The target was the cobalt import ATP-binding protein CbiO from Gammaproteobacteria.

Target sequence: MTIALELKQLTKTYPGGVQALRGIDLQVEAGDFYALLGPNGAGKSTTIGIISSLVNKTSGQVNVFGYDLQKDVVNAKRQLGLVPQEFNFNPFETVQQIVVNQAGYYGVERKEAVIRSEKYLKQLDLWEKRGERARMLSGGMKRRLMIARALMHEPKLLILDEPTAGGRYRTSPLDVGLPQGFER

Starting minibinder: PPLFELNPSEQAELSERIARKQLRDVSLVLGTDDIEYISVKYKRINGRDELFVKFRIKGEEEIMRLRILYI

The predicted pose of the binder on its target:
């Protein structure tokens, strides 16, 4: 049994005494899709923030495919893709530039990044728009672009941060990892 | 309202709506709109509401799973 994400007694208390997380235990197995939902409030957003290294936990452990997120952040983050709630593209970059540049941030060689851009832009139905500026895309196309961008370093775990009561998805290594594409 | 506070009929109805909504994002990740919803089951595990969704890509035999976890 492969554990994609593990939270062990995860806590977070913000300055001022707000206890956003009070000792969460969670194990998410690879091979399934997961969504994290919850009421609007600090707990869900705090959990996503800790997993993405934007928020410092108070205590407990977070492991992504066995990598401790605080002690081995580089390896843990390579396993993880995050699709943010709001669009955060450079508005003047083209669709293809955005995803190729993202892969470069993770050390993917440019030649390989260009190959992957075709794969993932086709998967998300954006290939025909690869030369268009991201600001010109519809809201639905912008969300598809955020997903394609998050896939470029080929993470084994994908988290989607949504504005509602909080649909979040995780993609198993079998569905998103190598080889990527149509799920077999 | 939280799923555990609903009667069984309301719980089942809301669970299916939640499951179908979440499967639209799964279809984006998979790159296909050909997703067949199969079922959802509600369980309360360790004080959390959880939904267990089964679905497949149309024309394929493999049944895929989506778990929806409330925190």
């Amino acid at each position: 049994m492969t554990i994609a994400l593990e939270l062990k007694q995860l806590t977070k208390t913000y300055p001022g005494g707000v206890q956003a997380l009070r000792g969460i235990d969670l194990q998410v197995e690879a091979g399934d899709f997961y969504a994290l939902l919850g009421p609007n409030g600090a707990g869900k957003s705090t959990t996503i923030g800790i997993i993405s290294s934007l928020v410092n936990k108070t205590s407990g452990q977070v492991n992504v495919f066995g990598y401790d997120l605080q002690k081995d952040v580089v390896n843990a983050k390579r396993q993880l893709g995050l699709v943010p709630q709001e669009f955060n593209f450079n508005p003047f970059e083209t669709v293809q530039q955005i995803v190729v540049n993202q892969a470069g941030y993770y050390g993917v060689e440019r030649k390989e990044a260009v190959i992957r851009s075709e794969k993932y832009l086709k998967q998300l139905d954006l290939w025909e728009k690869r030369g268009e500026r991201a600001r010109m895309l519809s809201g639905g196309m912008k969300r598809r672009l955020m997903i394609a961008r998050a896939l470029m370093h080929e993470p084994k775990l994908l988290i989607l941060d949504e504005p509602t009561a909080g649909g979040r998805y995780r993609t198993s290594p079998l569905d998103v990892g190598l080889p990527q594409g149509f799920e077999r | 309202p939280p799923l555990f506070e609903l009667n069984p009929s309301e719980q089942a109805e809301l669970s299916e709506r939640i499951a179908r909504k979440q499967l639209r994002d799964v279809s984006l990740v998979l790159g296909t709109d050909d997703i067949e919803y199969i079922s959802v089951k509600y369980k309360r595990i360790n004080g959390r509401d959880e939904l267990f969704v089964k679905f497949r890509i149309k024309g394929e035999e493999e049944i895929m799973r989506l778990r929806i976890l409330y925190i």

All structures and effects described here came from computation, and none was measured by experiment.

## Design 1: L23S, L66F, L69P

Binder Leu23, in the first helix, made no lasting target contact. In the third strand, Leu66 lay against target Phe33 and Tyr34, while Leu69 met target Leu26 and Tyr34 and formed backbone hydrogen bonds with Ala35 and Leu37. With L23S, L66F and L69P in place, predicted binding fell sharply. The binder could no longer be placed reliably. Proline lacks an amide hydrogen and probably disrupted the strand pairing, though the other mutations may have contributed.

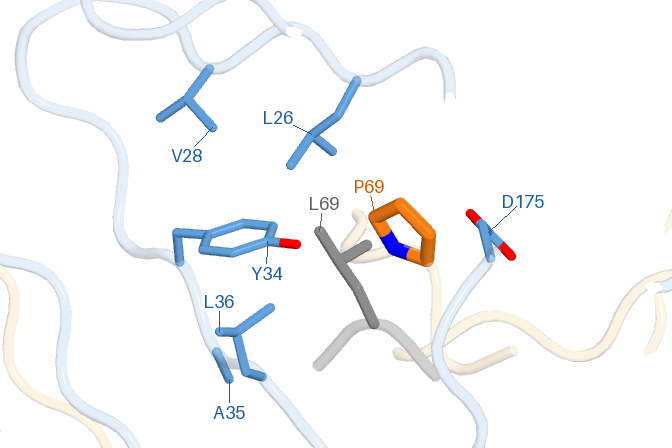
L69P near target Tyr34, Ala35 and Leu36, with the old side chain gray, the new one orange and target residues blue. Dashes in these pictures mark polar contacts in a single prediction; some don't hold up in repeat predictions, and the text doesn't count them.

## Design 2: F4L, Q22F

Binder Phe4 sat in a loop clear of the target, and Gln22, in the helix, only grazed target Ala35, Leu37 and Arg168. Once the binder took on F4L and Q22F, its predicted engagement was greatly enhanced, and it became the incumbent. Phe22 spread over target Ala35, Leu37 and Leu160 through Pro163. Binder Ile18 also reached target Leu37, and Lys21 formed a salt bridge with Glu162. Since Leu4 stayed off the interface, covering this partly hydrophobic patch was the likelier cause.

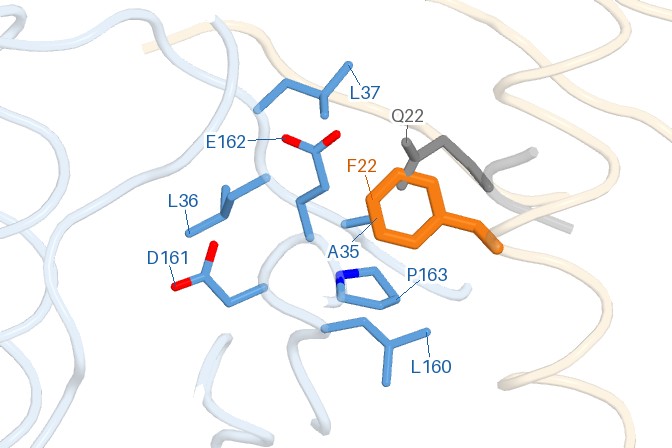
Q22F with target Ala35, Leu37 and Leu160 through Pro163.

## Design 3: N7L, Q11E, L69K

Binder Asn7 and Gln11 had no stable contacts, whereas Leu69 rested on target Leu26, Tyr34 and Leu36. With N7L, Q11E and L69K, the modelled hold on the target loosened greatly. Lys69 kept the backbone pairing but left target Leu36, and binder Lys21 lost its salt bridge. The other new residues made no contact, so I suspect the cost lay in putting a charge among nonpolar side chains.

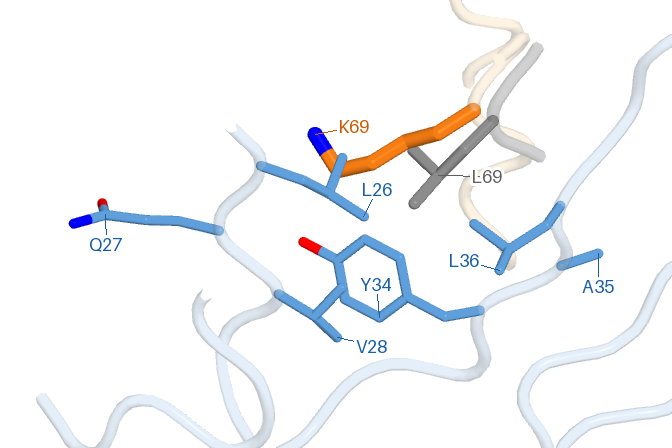
L69K beside target Leu26, Tyr34 and Leu36.

## Design 4: F22V, R65I, L69T

Binder Phe22 covered the patch around target Leu160, Arg65 in the third strand formed a salt bridge with target Asp32, and Leu69 lay on target Leu26, Tyr34 and Leu36. With F22V, R65I and L69T in place, predicted binding rose, and all three passed into the new incumbent.

Val22 touched only target Glu162. Ile65 gave up the salt bridge but stayed against target Asp32, with a backbone hydrogen bond to it. Thr69 kept target Leu36 and hydrogen-bonded to Tyr34. Binder Asn46 and Arg67 gained hydrogen bonds to the backbone of target Asp25 and Gln27, respectively, while binder Lys21 lost its salt bridge. Isoleucine and threonine both favor strands, so a better-seated strand may have outweighed the lost helix contacts, but no mutation could be credited alone.

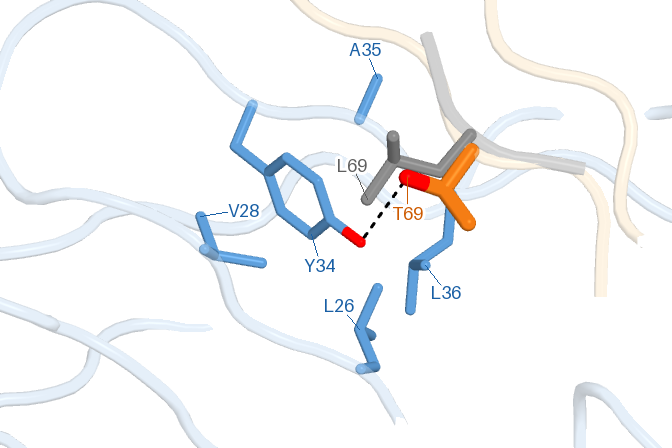
L69T beside target Leu26, Tyr34 and Leu36.

## Design 5: K21S, G31E, I65M

Binder Lys21 hydrogen-bonded to the backbone of target Pro163, loop residue Gly31 brushed target Gln123, and Ile65 sat against target Asp32. When the binder took on K21S, G31E and I65M, its predicted engagement was severely impaired. Ser21 lost the hydrogen bond and merely skimmed target Arg168, while Met65 kept only its backbone pairing with target Phe33. Glu31 did settle against target Gln123, but apparently could not offset those losses.

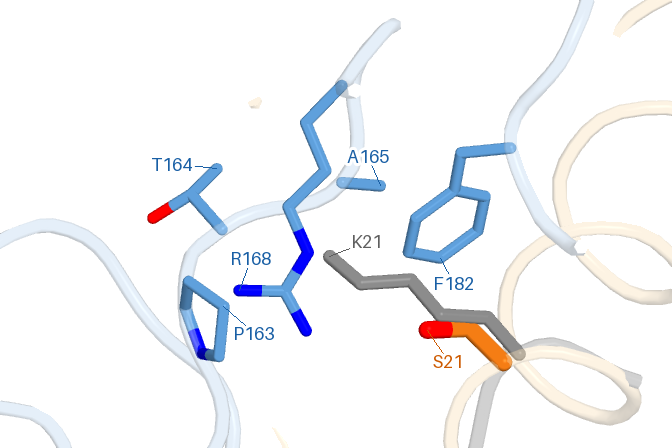
K21S near target Pro163, Ala165 and Arg168.

## Design 6: E5A, N7L

Binder Glu5 and Asn7 lay in the N-terminal loop, without persistent target contacts. With E5A and N7L, the computed hold was essentially unchanged, and the incumbent stayed. Neither new side chain engaged the target, which presumably explained the indifference.

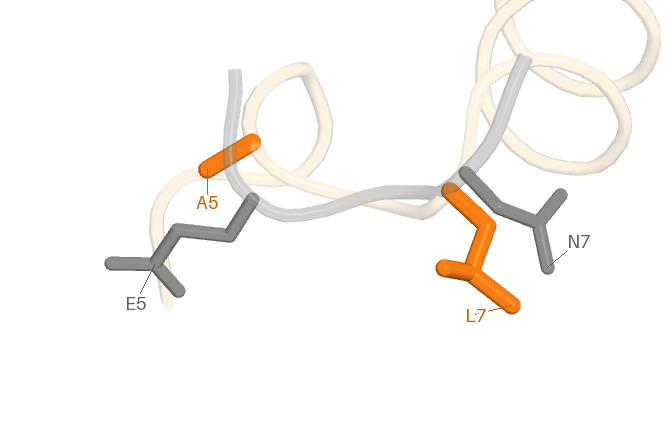
E5A and N7L, with no target residue close enough to draw.

## Design 7: E5A, N7L, L28E

The same two loop mutations were joined by one at binder Leu28, which leaned from the helix onto target Arg144 and Ile147. With E5A, N7L and L28E in place, predicted binding fell steeply. Glu28 remained against target Arg144 without forming a salt bridge and lost Ile147, and binder Asn46 lost its hydrogen bond. Comparison with design 6 isolated L28E as the cause. Despite the nearby arginine, this site seemed to need a hydrophobic side chain.

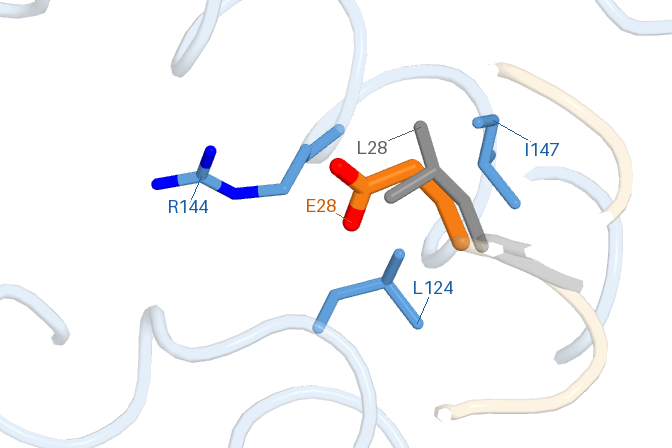
L28E among target Leu124, Arg144 and Ile147.

## Design 8: P8D, E10M

Binder Pro8 and Glu10, at the start of the helix, had no steady partners on the target. When the binder took on P8D and E10M, its predicted engagement was preserved, and the incumbent was retained. Asp8 and Met10 also stayed off the interface, suggesting that this end of the helix mattered little for recognition.

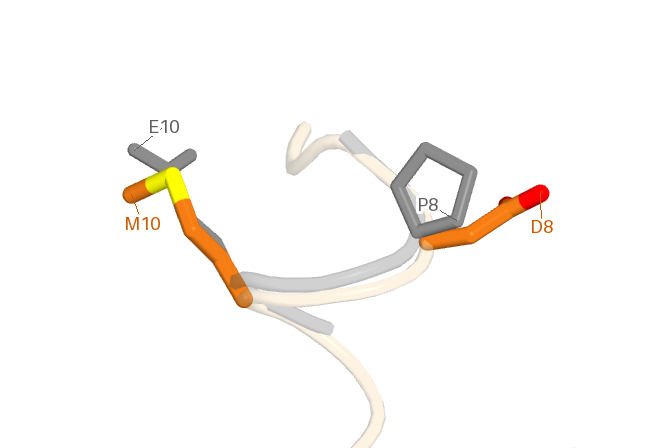
P8D and E10M, with no target residue within drawing range.

## Design 9: E5A, V22F, T69K

Binder Glu5 was free of the target, Val22 touched target Glu162, and Thr69 met target Leu36 and hydrogen-bonded to Tyr34. With E5A, V22F and T69K, the modelled hold loosened considerably. Phe22 regained much of its patch, and binder Lys21 its salt bridge. Lys69 reached target Leu26, Val28 and the Gln27 backbone, but lost Leu36 and the Tyr34 hydrogen bond. Binder Asn46 and Arg67 lost their bonds to the backbone of target Asp25 and Gln27. Taken with design 3, this made lysine at 69 the leading suspect.

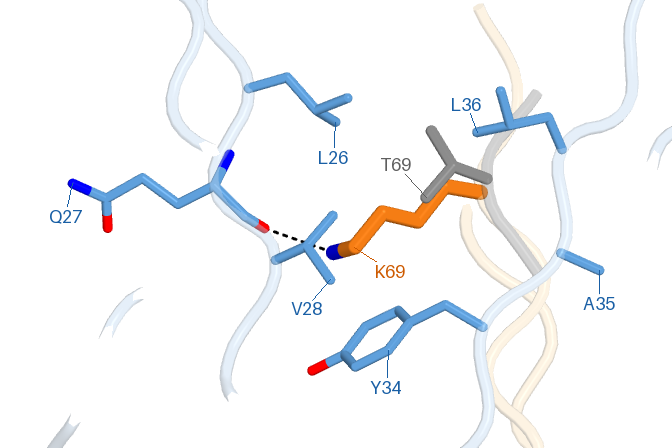
T69K with target Leu26, Gln27, Val28, Tyr34 and Leu36.

## Design 10: D25Y, L28V, R48Q

Binder Asp25, in the helix, formed a salt bridge with target Arg143 while sitting near the like-charged Glu162. Leu28 met target Arg144 and Ile147, and Arg48, in the second strand, contacted target Leu26 and the backbone of target Asp25. With D25Y, L28V and R48Q in place, predicted binding fell a long way. The binder shifted. Tyr25 hydrogen-bonded to target Arg143 and Val28 added target Leu124, but Gln48 scarcely reached the target. Losing the salt bridge and the arginine's anchorage probably outweighed the added packing.

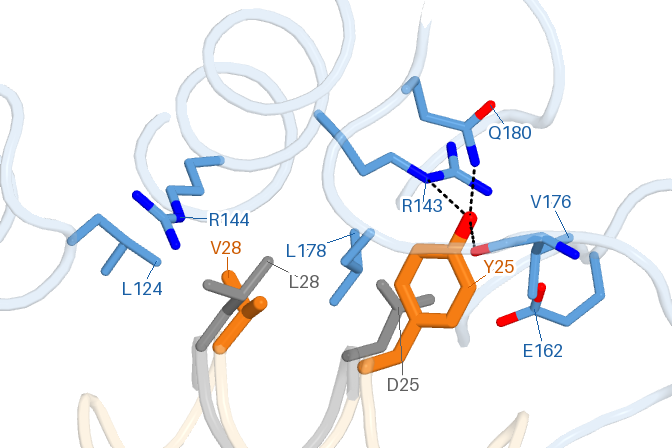
D25Y and L28V near target Leu124, Arg143, Arg144 and Glu162.

## Design 11: L30F, I71T

Binder Leu30, in the helix, touched target Phe33. The terminal Ile71 nestled among target Leu36, Gly43, Lys44 and Thr47 and paired with the Leu37 backbone. Once the binder took on L30F and I71T, its predicted engagement was badly impaired. No trustworthy complex emerged, so the explanation remained conjecture: phenylalanine may have crowded target Phe33, or threonine may have been too small and polar for the terminal niche.

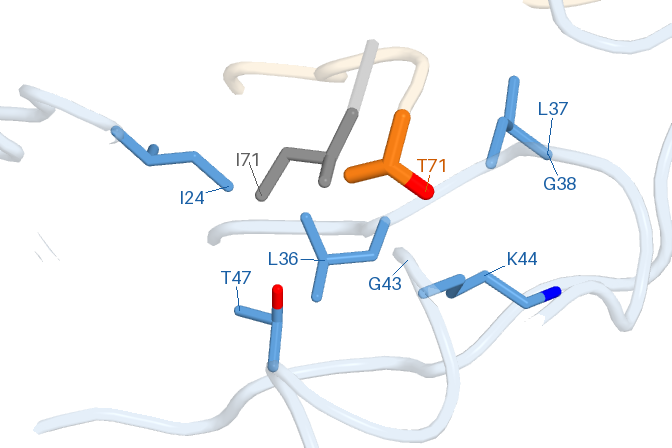
I71T among target Leu36, Gly43, Lys44 and Thr47.

## Design 12: V29A, I68W

Binder Val29, in the helix, contacted target Phe33 and Leu158 and made a backbone hydrogen bond to Gln123. Ile68, in the third strand, lay over target Ala35 and Leu37. With V29A and I68W, the computed hold loosened drastically. The binding mode became uncertain. Alanine could have left a hydrophobic gap, and tryptophan could have been too bulky above the paired strands.

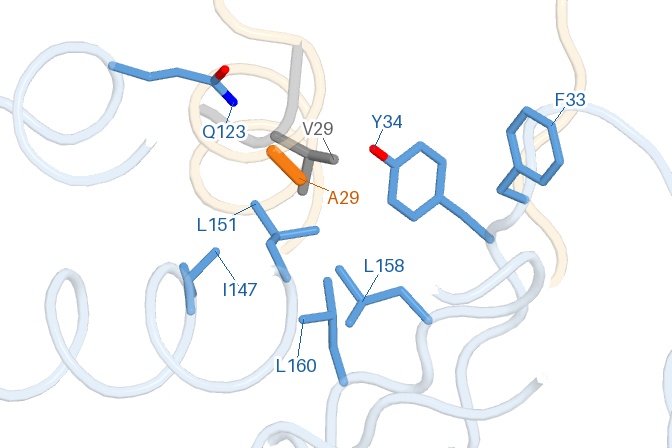
V29A near target Phe33, Gln123 and Leu158.

## Design 13: G31Y, R67E, I71K

Binder Gly31 lightly touched target Gln123, and Ile71 filled the niche by target Leu36. Arg67 lay along target Tyr34, hydrogen-bonded to the Gln27 backbone and paired with Phe33 and Ala35. With G31Y, R67E and I71K in place, predicted binding fell heavily. No dependable placement was found. Glutamate could not donate arginine's side-chain hydrogen bond, and lysine brought charge to a site that had held isoleucine; either, or the bulk at 31, might have been responsible.

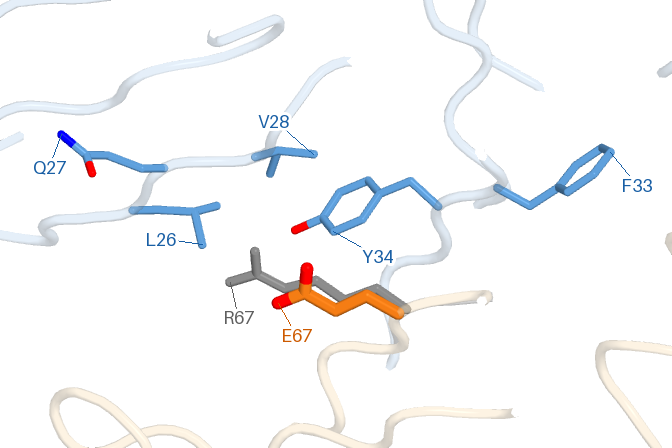
R67E, laid onto the earlier design's pose, near target Gln27, Phe33 and Tyr34.

## Design 14: D25S, T69L

Binder Asp25 paired with target Arg143, and Thr69 hydrogen-bonded to target Tyr34. When the binder took on D25S and T69L, its predicted engagement was strongly impaired. The binder moved, leaving Ser25 with only a glancing contact to target Leu160. Leu69 packed as it once had, but binder Asn46 and Arg67 lost their bonds to the backbone of target Asp25 and Gln27. Since leucine had served in earlier incumbents, the missing salt bridge looked important, although reverting position 69 may also have cost something.

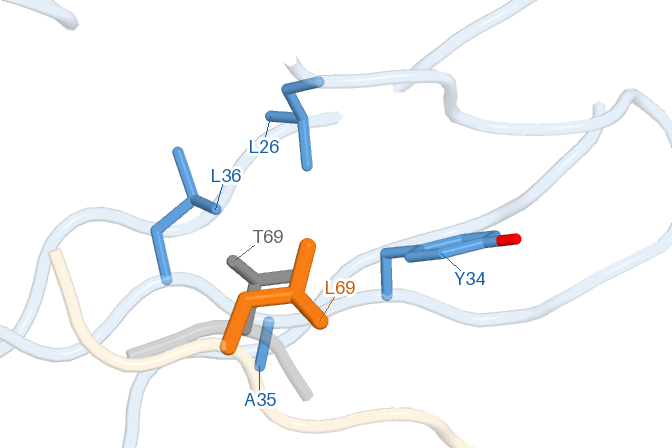
T69L beside target Leu26, Tyr34 and Leu36.

## Design 15: R67S, I71D

Binder Arg67 reached across target Tyr34 to the Gln27 backbone, and Ile71 sat between target Leu36 and Thr47. With R67S and I71D, the modelled hold loosened markedly. The position of the binder could not be established. Serine was probably too short to replace arginine, and aspartate a poor substitute for a hydrophobic anchor. Every replacement of Ile71 had now coincided with an uncertain complex, though always alongside other mutations.

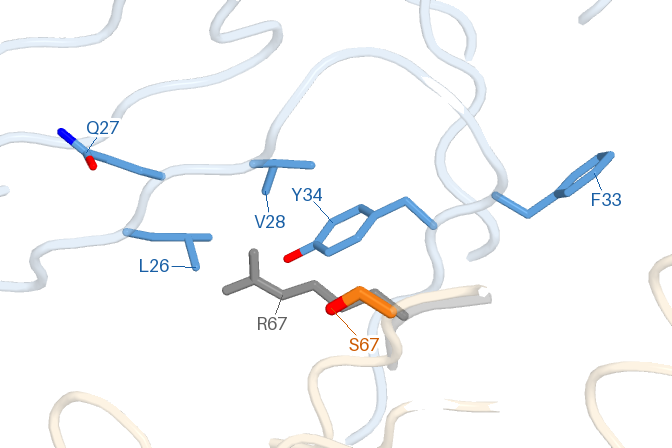
R67S, superimposed on the earlier design's pose, near target Gln27 and Tyr34.

## Design 16: V26L, L28E, I65K

Binder Val26 touched target Phe33, Leu28 met target Arg144 and Ile147, and Ile65 rested on target Asp32. With V26L, L28E and I65K in place, predicted binding fell substantially. Leu26 kept its contact, but Glu28 hardly reached target Arg144, and Lys65 formed no salt bridge with target Asp32. The binder slid, breaking the links from its Asp25 to target Arg143 and its Val29 to target Gln123. Given design 7, L28E could have accounted for much of this.

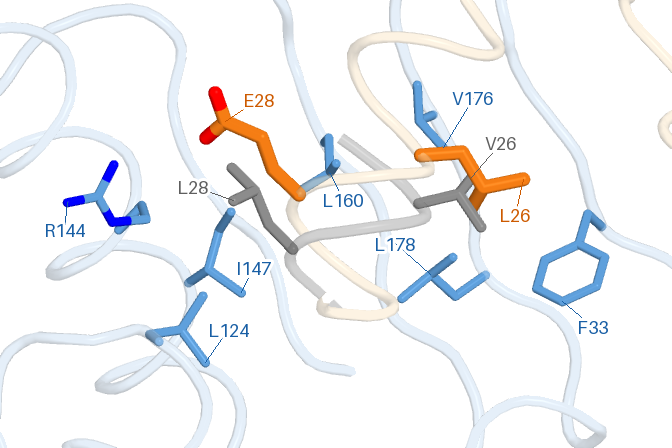
V26L and L28E near target Phe33, Arg144 and Ile147.

## Design 17: D25I, L28E

Binder Asp25 and Leu28 tied the helix to target Arg143, Arg144 and Ile147. Once the binder took on D25I and L28E, its predicted engagement was greatly impaired. Ile25 found no stable partner, and Glu28 only brushed target Leu124 and Arg144. Swapping the acidic and hydrophobic positions seemed to satisfy neither site.

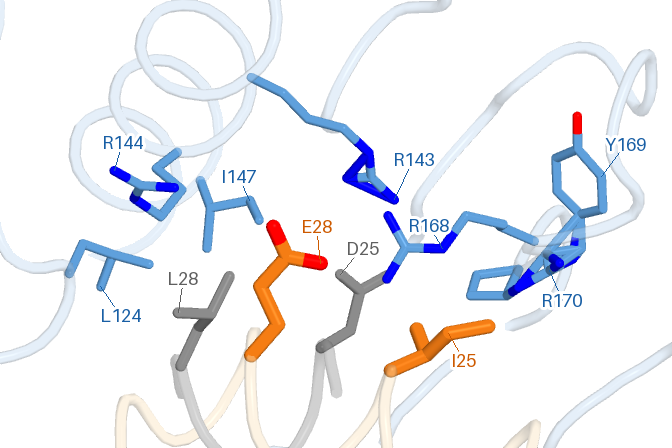
D25I and L28E near target Arg143, Arg144 and Ile147.

## Design 18: N46Q, L66F

Binder Asn46, in a loop, hydrogen-bonded to the backbone of target Asp25, and Leu66 lay against target Phe33 and Tyr34. With N46Q and L66F, the computed hold loosened sharply. Gln46 touched target Asp25 without the hydrogen bond, and Phe66 lost target Tyr34. Binder Ile65 and Arg67 both lost their backbone pairing with target Phe33, suggesting that the larger ring pried the strands apart.

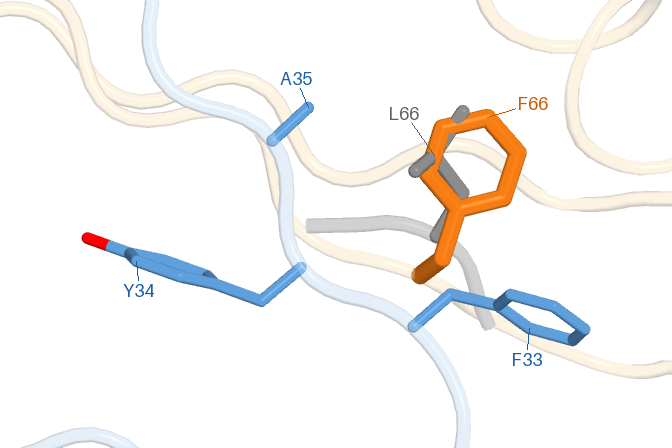
L66F beside target Phe33, Tyr34 and Ala35.

## What the target wants

The best design overall was design 4, which carried F4L, Q22V, R65I and L69T relative to the start. It had a confidently modelled interface and far stronger predicted binding than the starting binder.

Final sequence: PPLLELNPSEQAELSERIARKVLRDVSLVLGTDDIEYISVKYKRINGRDELFVKFRIKGEEEIMILRITYI

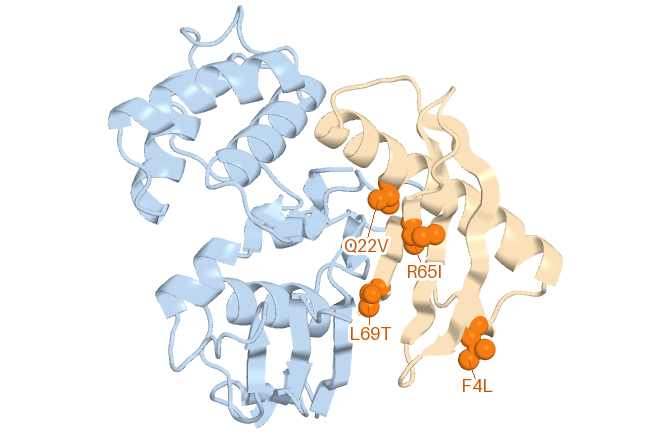
The final complex, with the target pale blue, the binder pale orange and side chains differing from the start as orange spheres.

The predictions favored a binder strand, residues 65 to 71, paired with the backbone of target Phe33, Ala35 and Leu37. Its preferred side chains were branched at 65, aliphatic and moderate in size at 66 and 68, a long hydrogen-bond donor at 67, threonine at 69 and hydrophobic at 71. Binder Asn46 and Arg48 added hydrogen bonds to the backbone of target Asp25.

On the helix, they favored Lys21 reaching target Pro163, an acid at 25 facing target Arg143, and aliphatic residues at 26, 29 and 30 around target Phe33. Both phenylalanine and valine at 22 appeared in improved designs, while binder positions 5, 7, 8 and 10 tolerated change.

The clearest thing to avoid was glutamate in place of binder Leu28, against target Arg144 and Ile147. On the evidence of combined mutations, the predictions also disfavored proline or lysine at 69, aromatic bulk at 66 or 68, polar residues at 71 and removal of the acid at 25.